Biochemist: The target is nitrilotriacetate monooxygenase from Pseudomonadota, with this sequence: MADINPRDLRDAFGSFATGVTVVTALCKVDSIVEVPVAMTANSFCSVSLDPPLVLWSIDKKAKSFDAFSQSRHFAVHILHGGQEELSSICATRNADKFANETWRSGIEGVPILNDYITCFQCSVEHQYDGGDHQIIVGRVLDFDNNERESHTNPLLFYRGKYTKVA

The starting minibinder is: SMTDREFLEEAYDKIGDREIFVKAFKVYFGLGTEDYPSPEDVTLEDIENFLKKQGSTSFINFILR

Structural biologist: All structures and binding effects here are computed predictions, not laboratory measurements.

Biochemist: What happens with Gly30Ser and Asp35Glu in the binder?

Structural biologist: The mutant ranks about level with the start, which remains the running best. Gly30 only brushes the target, whereas serine hydrogen-bonds to the target's Ser64 and Lys97. Glu35, also in a loop, just reaches the target's Asn94. These additions bring no net predicted gain.

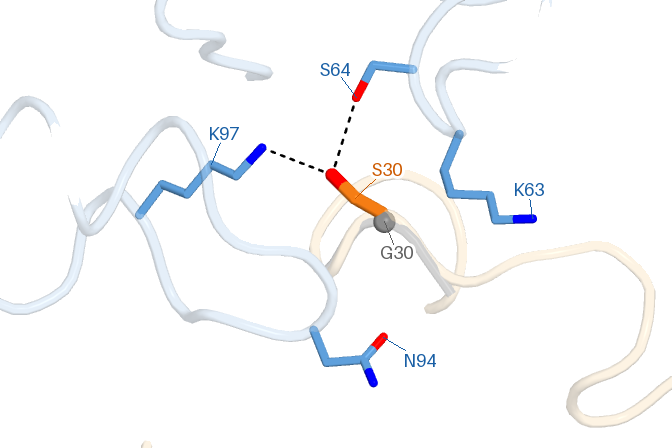
Gly30Ser near target Lys63, Ser64, Asn94 and Lys97, with the old side chain gray, the new one orange and target residues blue. Only one of the repeated predictions is pictured each time, with dashes for its possible hydrogen bonds; only those that persist from model to model count as bonds in the text.

Biochemist: And Ile15His, Asp35Tyr, Gln54Leu and Ser58Asp together?

Structural biologist: That mutant ranks far lower and cannot be placed confidently on the target. Originally, Ile15 rests against the target's Val33, and Gln54 hydrogen-bonds to the backbone of its Asn94. Leucine's side chain cannot make that bond, and Asp58 could bring negative charge near the target's Asp96. Any of these might contribute.

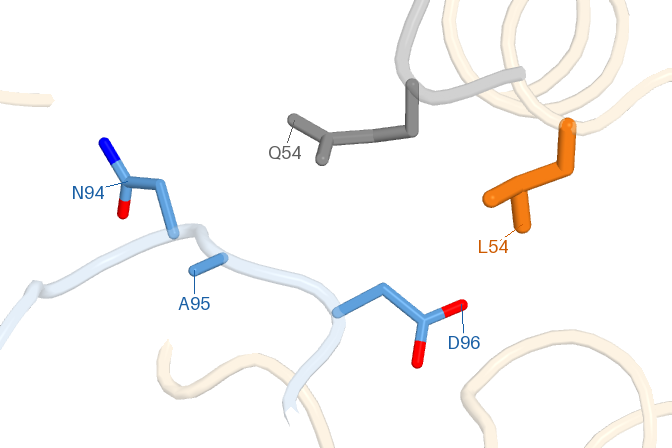
Gln54Leu, overlaid on the earlier pose, near target Asn94, Ala95 and Asp96.

Biochemist: What about Tyr28Gln alone?

Structural biologist: It is a much poorer predicted binder. Tyr28, in helix 2, lies against the target's Val35, Pro36, Asp96 and Phe98 and hydrogen-bonds to Asp96. Glutamine retains only Pro36. The binder's Ser58 picks up contacts with Asp96 and Phe98, but apparently cannot replace the ring.

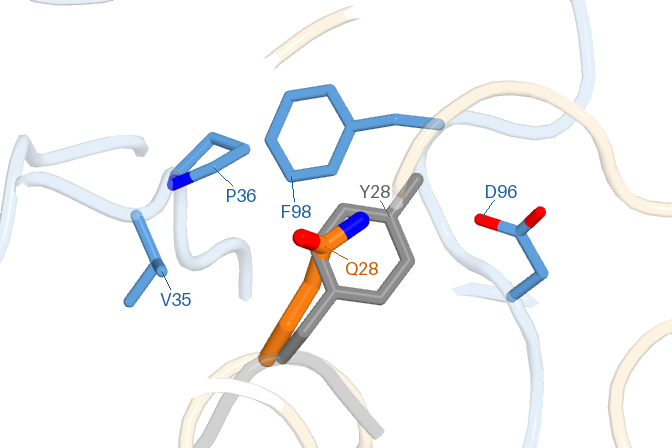
Tyr28Gln near target Val35, Pro36, Asp96 and Phe98.

Biochemist: How do Ile20Val, Glu34Arg, Ser58Asp and Arg65Asn fare?

Structural biologist: Predicted affinity decreases. Val20 keeps isoleucine's contacts, and Arg34 trades a salt bridge with the target's Lys63 for one with its Asp66. Asn65 loses arginine's contact with the target's Trp103, while Asp58 sits near its Asp96. Repulsion between those acids is plausible, but not isolated here.

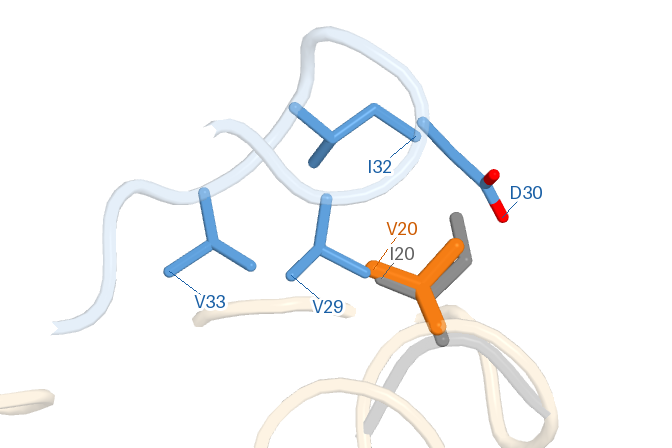
Ile20Val near target Val29, Asp30, Ile32 and Val33.

Biochemist: And Tyr28Met?

Structural biologist: It ranks worse, though the drop is smaller than with glutamine. Methionine keeps the target's Val35 and Pro36 but loses Phe98 and the hydrogen bond to Asp96. I infer that hydrophobic bulk does part of the job, while tyrosine's ring and hydroxyl serve both the nonpolar and polar sides of this site.

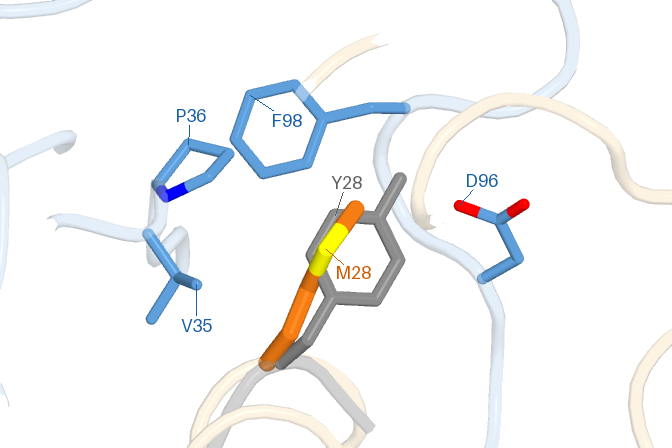
Tyr28Met near target Val35, Pro36, Asp96 and Phe98.

Biochemist: What does Lys23Arg do?

Structural biologist: Predicted affinity is essentially unchanged, so the start stays. Arginine preserves this helix 2 position's salt bridge to the target's Asp30 but drops lysine's contact with Val29. Either positive side chain seems adequate.

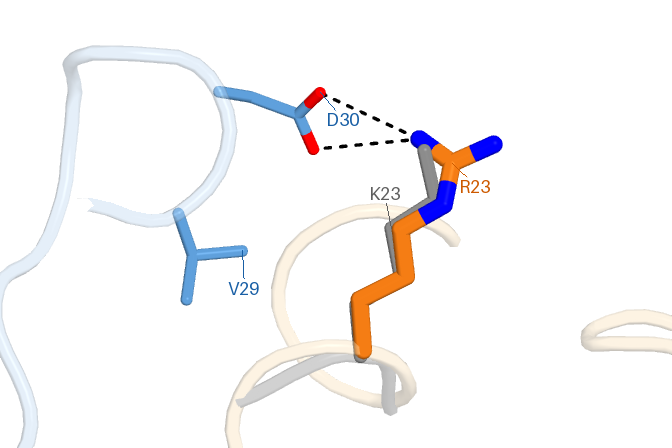
Lys23Arg near target Val29 and Asp30.

Biochemist: How about Gly30Ala with Phe62Tyr?

Structural biologist: The pair is predicted to stabilize the complex and becomes the running best. Ala30 settles against the target's Arg93, which glycine only grazes. In helix 4, Tyr62 keeps phenylalanine's packing with the target's Glu34, Pro36 and Trp103, gives up Leu26 and Val35, and hydrogen-bonds to the backbone of that Glu34. The added methyl, the added hydroxyl or both could be responsible.

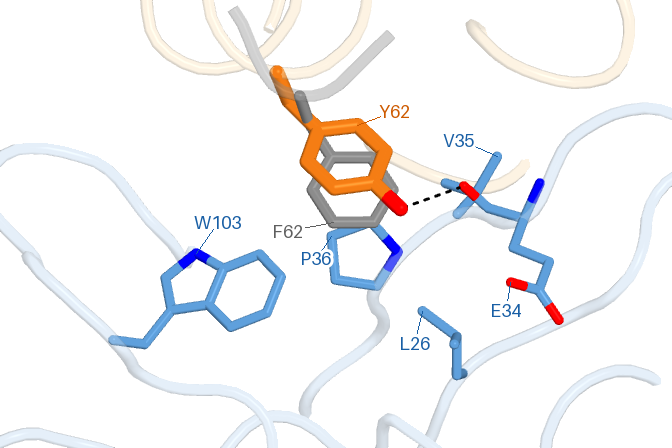
Phe62Tyr near target Leu26, Glu34, Val35, Pro36 and Trp103.

Biochemist: On that background, what of Ile20Val, Tyr28His, Phe29Leu and Ala30Val?

Structural biologist: The mutant ranks far worse, with no reliable binding mode. Besides shrinking Tyr28, it removes the ring of Phe29, which lies along the target's Asn94, Ala95 and Asp96 while its backbone hydrogen-bonds to that of Asn94. Altering both aromatics may undermine this patch, though the valines could also matter.

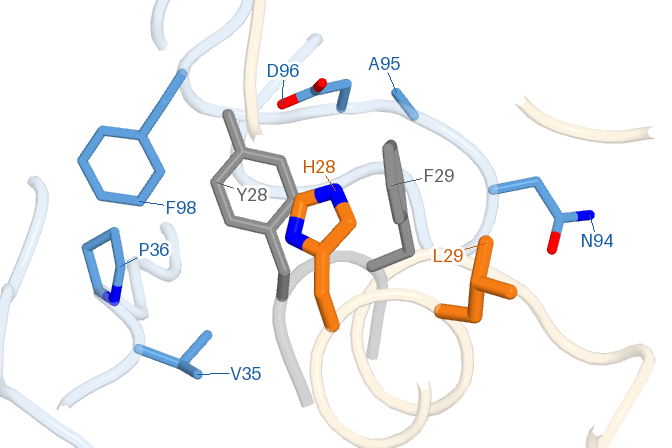
Tyr28His and Phe29Leu near target Val35, Pro36, Asn94, Ala95, Asp96 and Phe98.

Biochemist: And Lys23Arg on this running best?

Structural biologist: Again the ranking hardly moves, and lysine stays. The salt bridge to the target's Asp30 survives and the Val29 contact goes, suggesting that charge matters more than exact shape here.

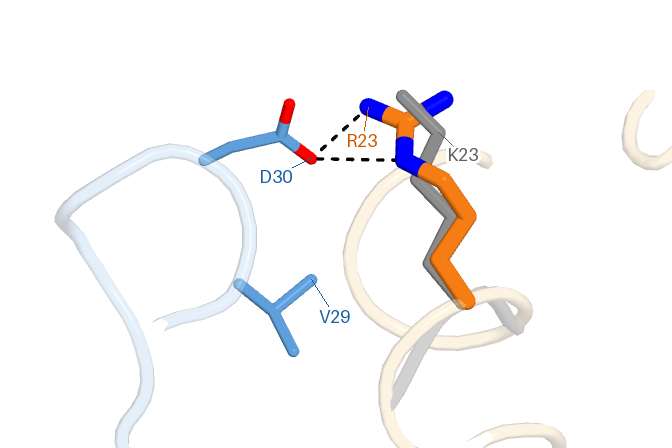
Lys23Arg beside target Val29 and Asp30.

Biochemist: What about Ala30Pro and Gln54Asn?

Structural biologist: They are predicted to destabilize the complex. Pro30 contacts the target's Lys63 instead of Arg93, and proline also restricts the loop's backbone. From helix 3, Gln54 hydrogen-bonds to the target's backbone at Asn94 and Asp96, but asparagine scarcely reaches Asn94. It has the same amide, probably on too short an arm, although proline may share the blame.

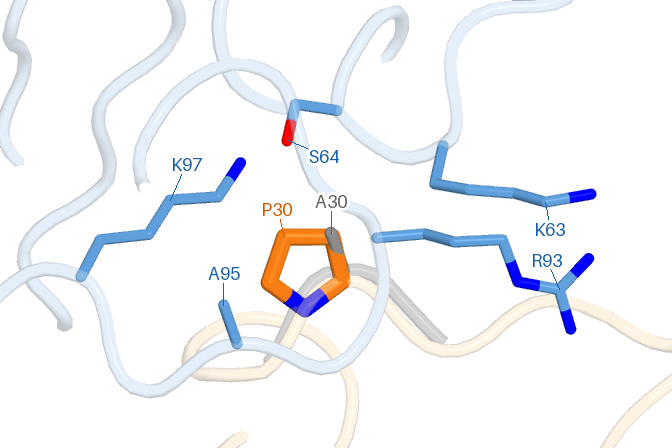
Ala30Pro near target Lys63, Ser64, Arg93, Ala95 and Lys97.

Biochemist: And Glu9Leu, Ala30Gly, Phe59Leu and Ile60Leu?

Structural biologist: Predicted affinity decreases sharply. Gly30 gives up alanine's packing on the target's Arg93, and Leu59 loses phenylalanine's faint contact with its Asp96. Positions 9 and 60 make no lasting target contact either way. Such small interface changes do not explain so large a drop; the binder's own packing might be affected.

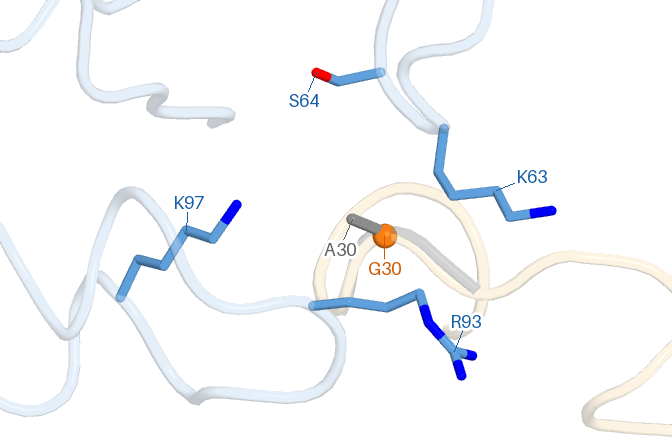
Ala30Gly near target Lys63, Ser64, Arg93 and Lys97.

Biochemist: What does the binder's Glu34Asp do?

Structural biologist: It ranks about the same and is not kept. Either acid in this loop forms salt bridges with the target's Lys63 and Arg93, although with aspartate the binder's Ala30 loses its Arg93 contact. These long, flexible basic partners can probably accommodate either length.

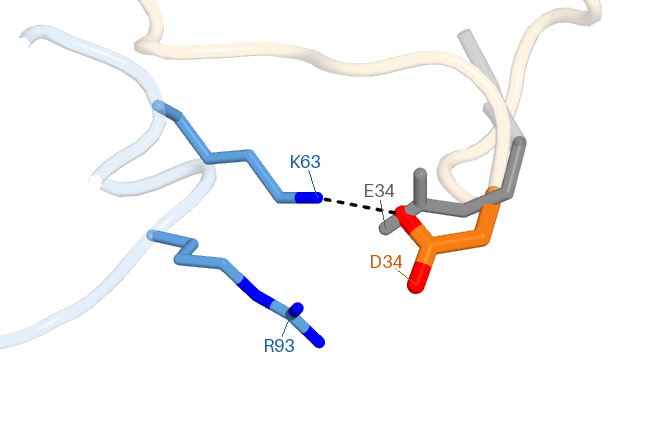
Glu34Asp near target Lys63 and Arg93.

Biochemist: How do Ala30Gly and Tyr62Arg compare?

Structural biologist: This is a poorer predicted binder. Gly30 again only skims the target. Arg62 still lies against the target's Trp103 but loses Pro36 and Glu34, including the backbone hydrogen bond. A ring probably fits this largely nonpolar surface better than a flexible, charged chain, but the mutations' effects cannot be separated.

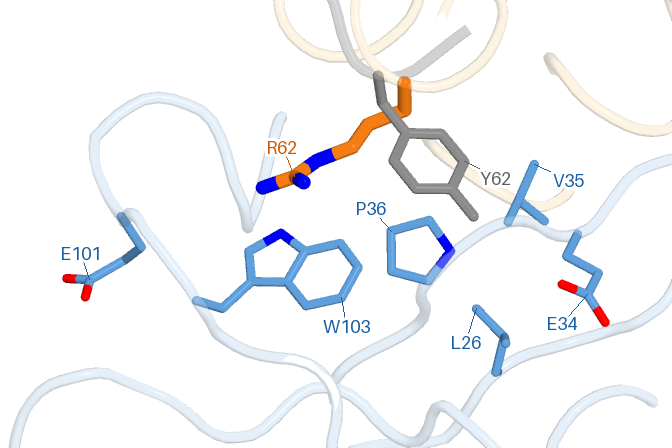
Tyr62Arg near target Leu26, Glu34, Val35, Pro36, Glu101 and Trp103.

Biochemist: What of Phe7Lys, Glu10Ala, Ile15Val and Ile20Thr?

Structural biologist: The mutant ranks higher, and all four carry forward. Positions 7 and 10, in helix 1, stay clear of the target, and Val15 keeps its contact with the target's Val33. Thr20 retains isoleucine's packing on the target's Asp30 and Ile32, adds Val29, and hydrogen-bonds to Asp30. The gain comes despite the binder's Asp17 approaching that same acid, and no single mutation can be credited.

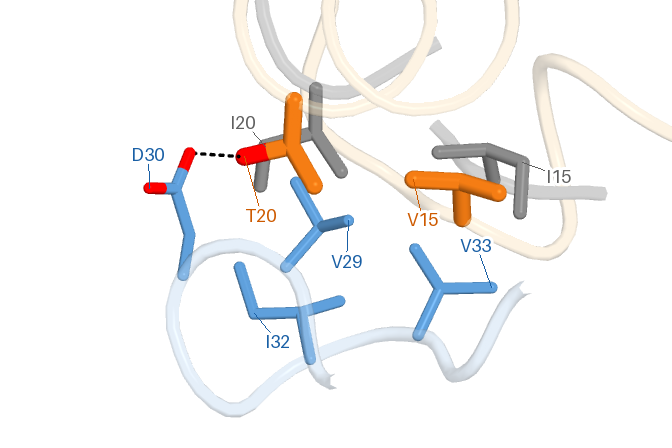
Ile20Thr and Ile15Val near target Val29, Asp30, Ile32 and Val33.

Biochemist: And Ala24Glu, Phe29Glu, Asp35Asn and Ile63Arg?

Structural biologist: They rank far lower, and the model finds no convincing placement. Glu29 would put an acid where the ring meets the target's Asp96, and Glu24 would put one near its Val29, Val33 and Val35. Asn35 removes the charge behind a salt bridge to the target's Arg93. Each is a plausible cost.

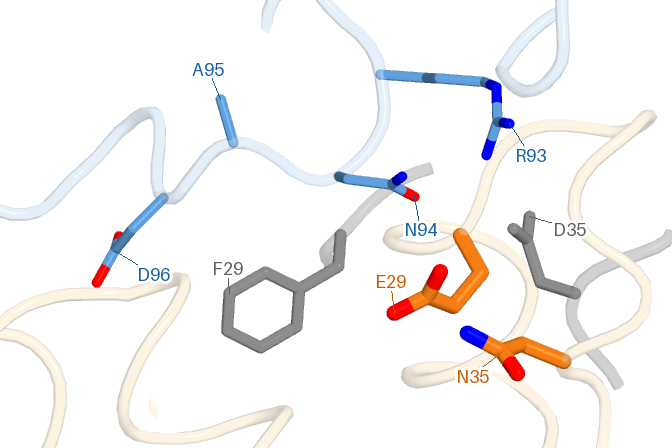
Phe29Glu and Asp35Asn, overlaid on the earlier pose, near target Arg93, Asn94, Ala95 and Asp96.

Biochemist: What about Lys26Phe?

Structural biologist: Predicted affinity increases, making this the running best. Neither side chain at this helix 2 position steadily touches the target. Elsewhere, the binder's Gln54 gains a hydrogen bond to the backbone of the target's Asp96, while Tyr62 gains contact with the target's Val35 but loses its hydrogen bond. The effect seems indirect, and the contacts do not clearly explain it.

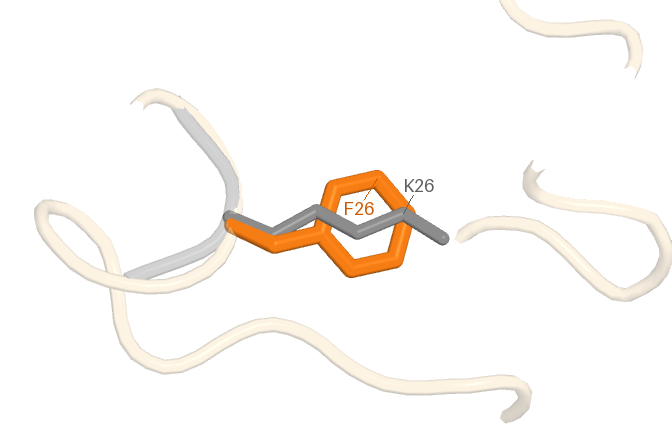
Lys26Phe, with no target residue close enough to be drawn.

Biochemist: How about Lys23Asn, Ala24Asp, Phe29Tyr and Gln54Ala?

Structural biologist: That is a far poorer predicted binder, without a trustworthy docked structure. Asn23 cannot form the salt bridge to the target's Asp30, and Ala54 lacks the amide that reaches its backbone. Asp24 would bring charge toward the target's valines. With so much changed, Tyr29 cannot be judged separately.

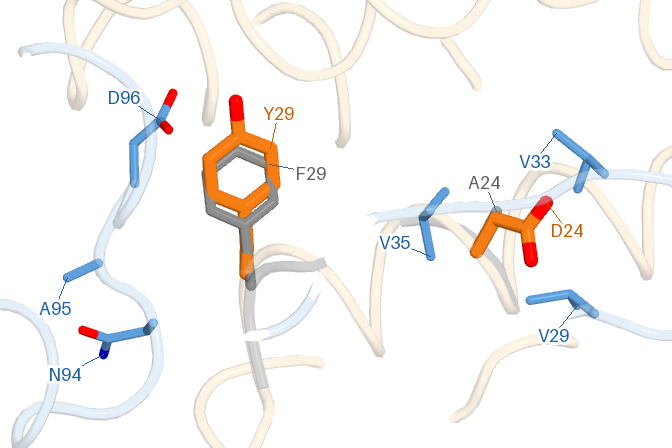
Phe29Tyr and Ala24Asp, overlaid on the earlier pose, near target Val29, Val33, Val35, Asn94, Ala95 and Asp96.

Biochemist: And Thr20Val?

Structural biologist: It ranks much the same, so threonine stays. Valine still packs against the target's Asp30 and Ile32 but loses Val29 and the hydrogen bond. Other contacts shift, and the binder's Asp17 no longer crowds Asp30. The hydroxyl appears dispensable, perhaps because those shifts compensate.

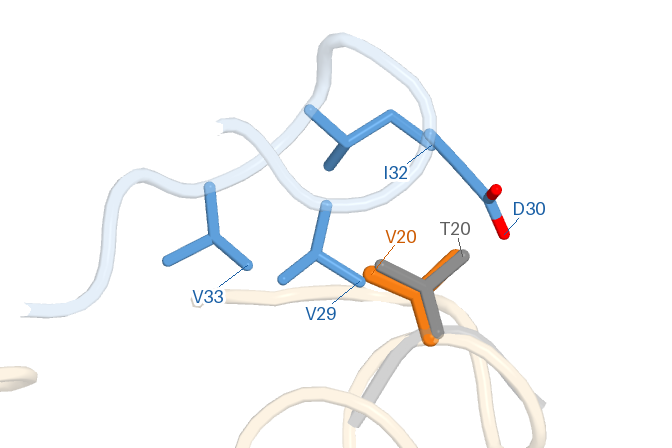
Thr20Val near target Val29, Asp30, Ile32 and Val33.

Biochemist: Which design comes out best overall?

Structural biologist: The one carrying Phe7Lys, Glu10Ala, Ile15Val, Ile20Thr, Lys26Phe, Gly30Ala and Phe62Tyr. It ranks far higher than the start, with a confidently predicted interface: SMTDREKLEAAYDKVGDRETFVKAFFVYFALGTEDYPSPEDVTLEDIENFLKKQGSTSFINYILR

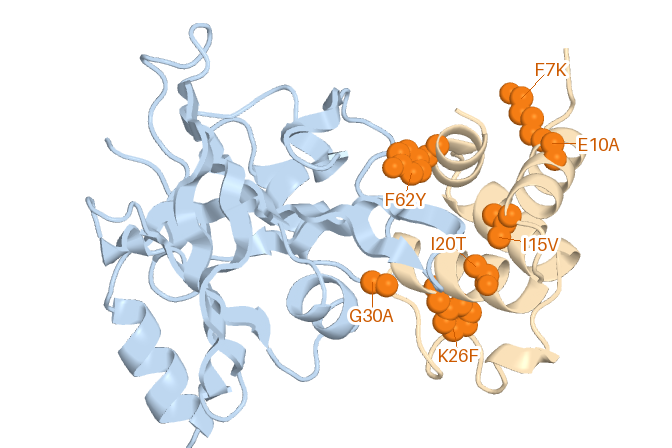
The final complex, with the target pale blue, the binder pale orange and side chains that differ from the start as orange spheres.

Biochemist: So what does this target want from a binder?

Structural biologist: The predictions favor aromatic anchors, most clearly tyrosine at binder position 28, spanning the target's Pro36, Asp96 and Phe98. The best design also lays Phe29 along the target's Asn94 to Asp96 and Tyr62 against its Pro36 and Trp103. Around these, the predictions favor lysine or arginine at 23 for the target's Asp30, either acid at 34 for its Lys63 and Arg93, and threonine or valine at 20 against its Ile32. Phenylalanine at 26 helps, apparently indirectly.

Evidence from combined mutations also points to alanine at 30, aspartate at 35 and a glutamine at 54 long enough to reach the target's backbone. The predictions argue against replacing Tyr28 with glutamine or methionine and, less conclusively, against losing the other rings or putting acids at 24, 29 or 58, beside the target's valines or Asp96.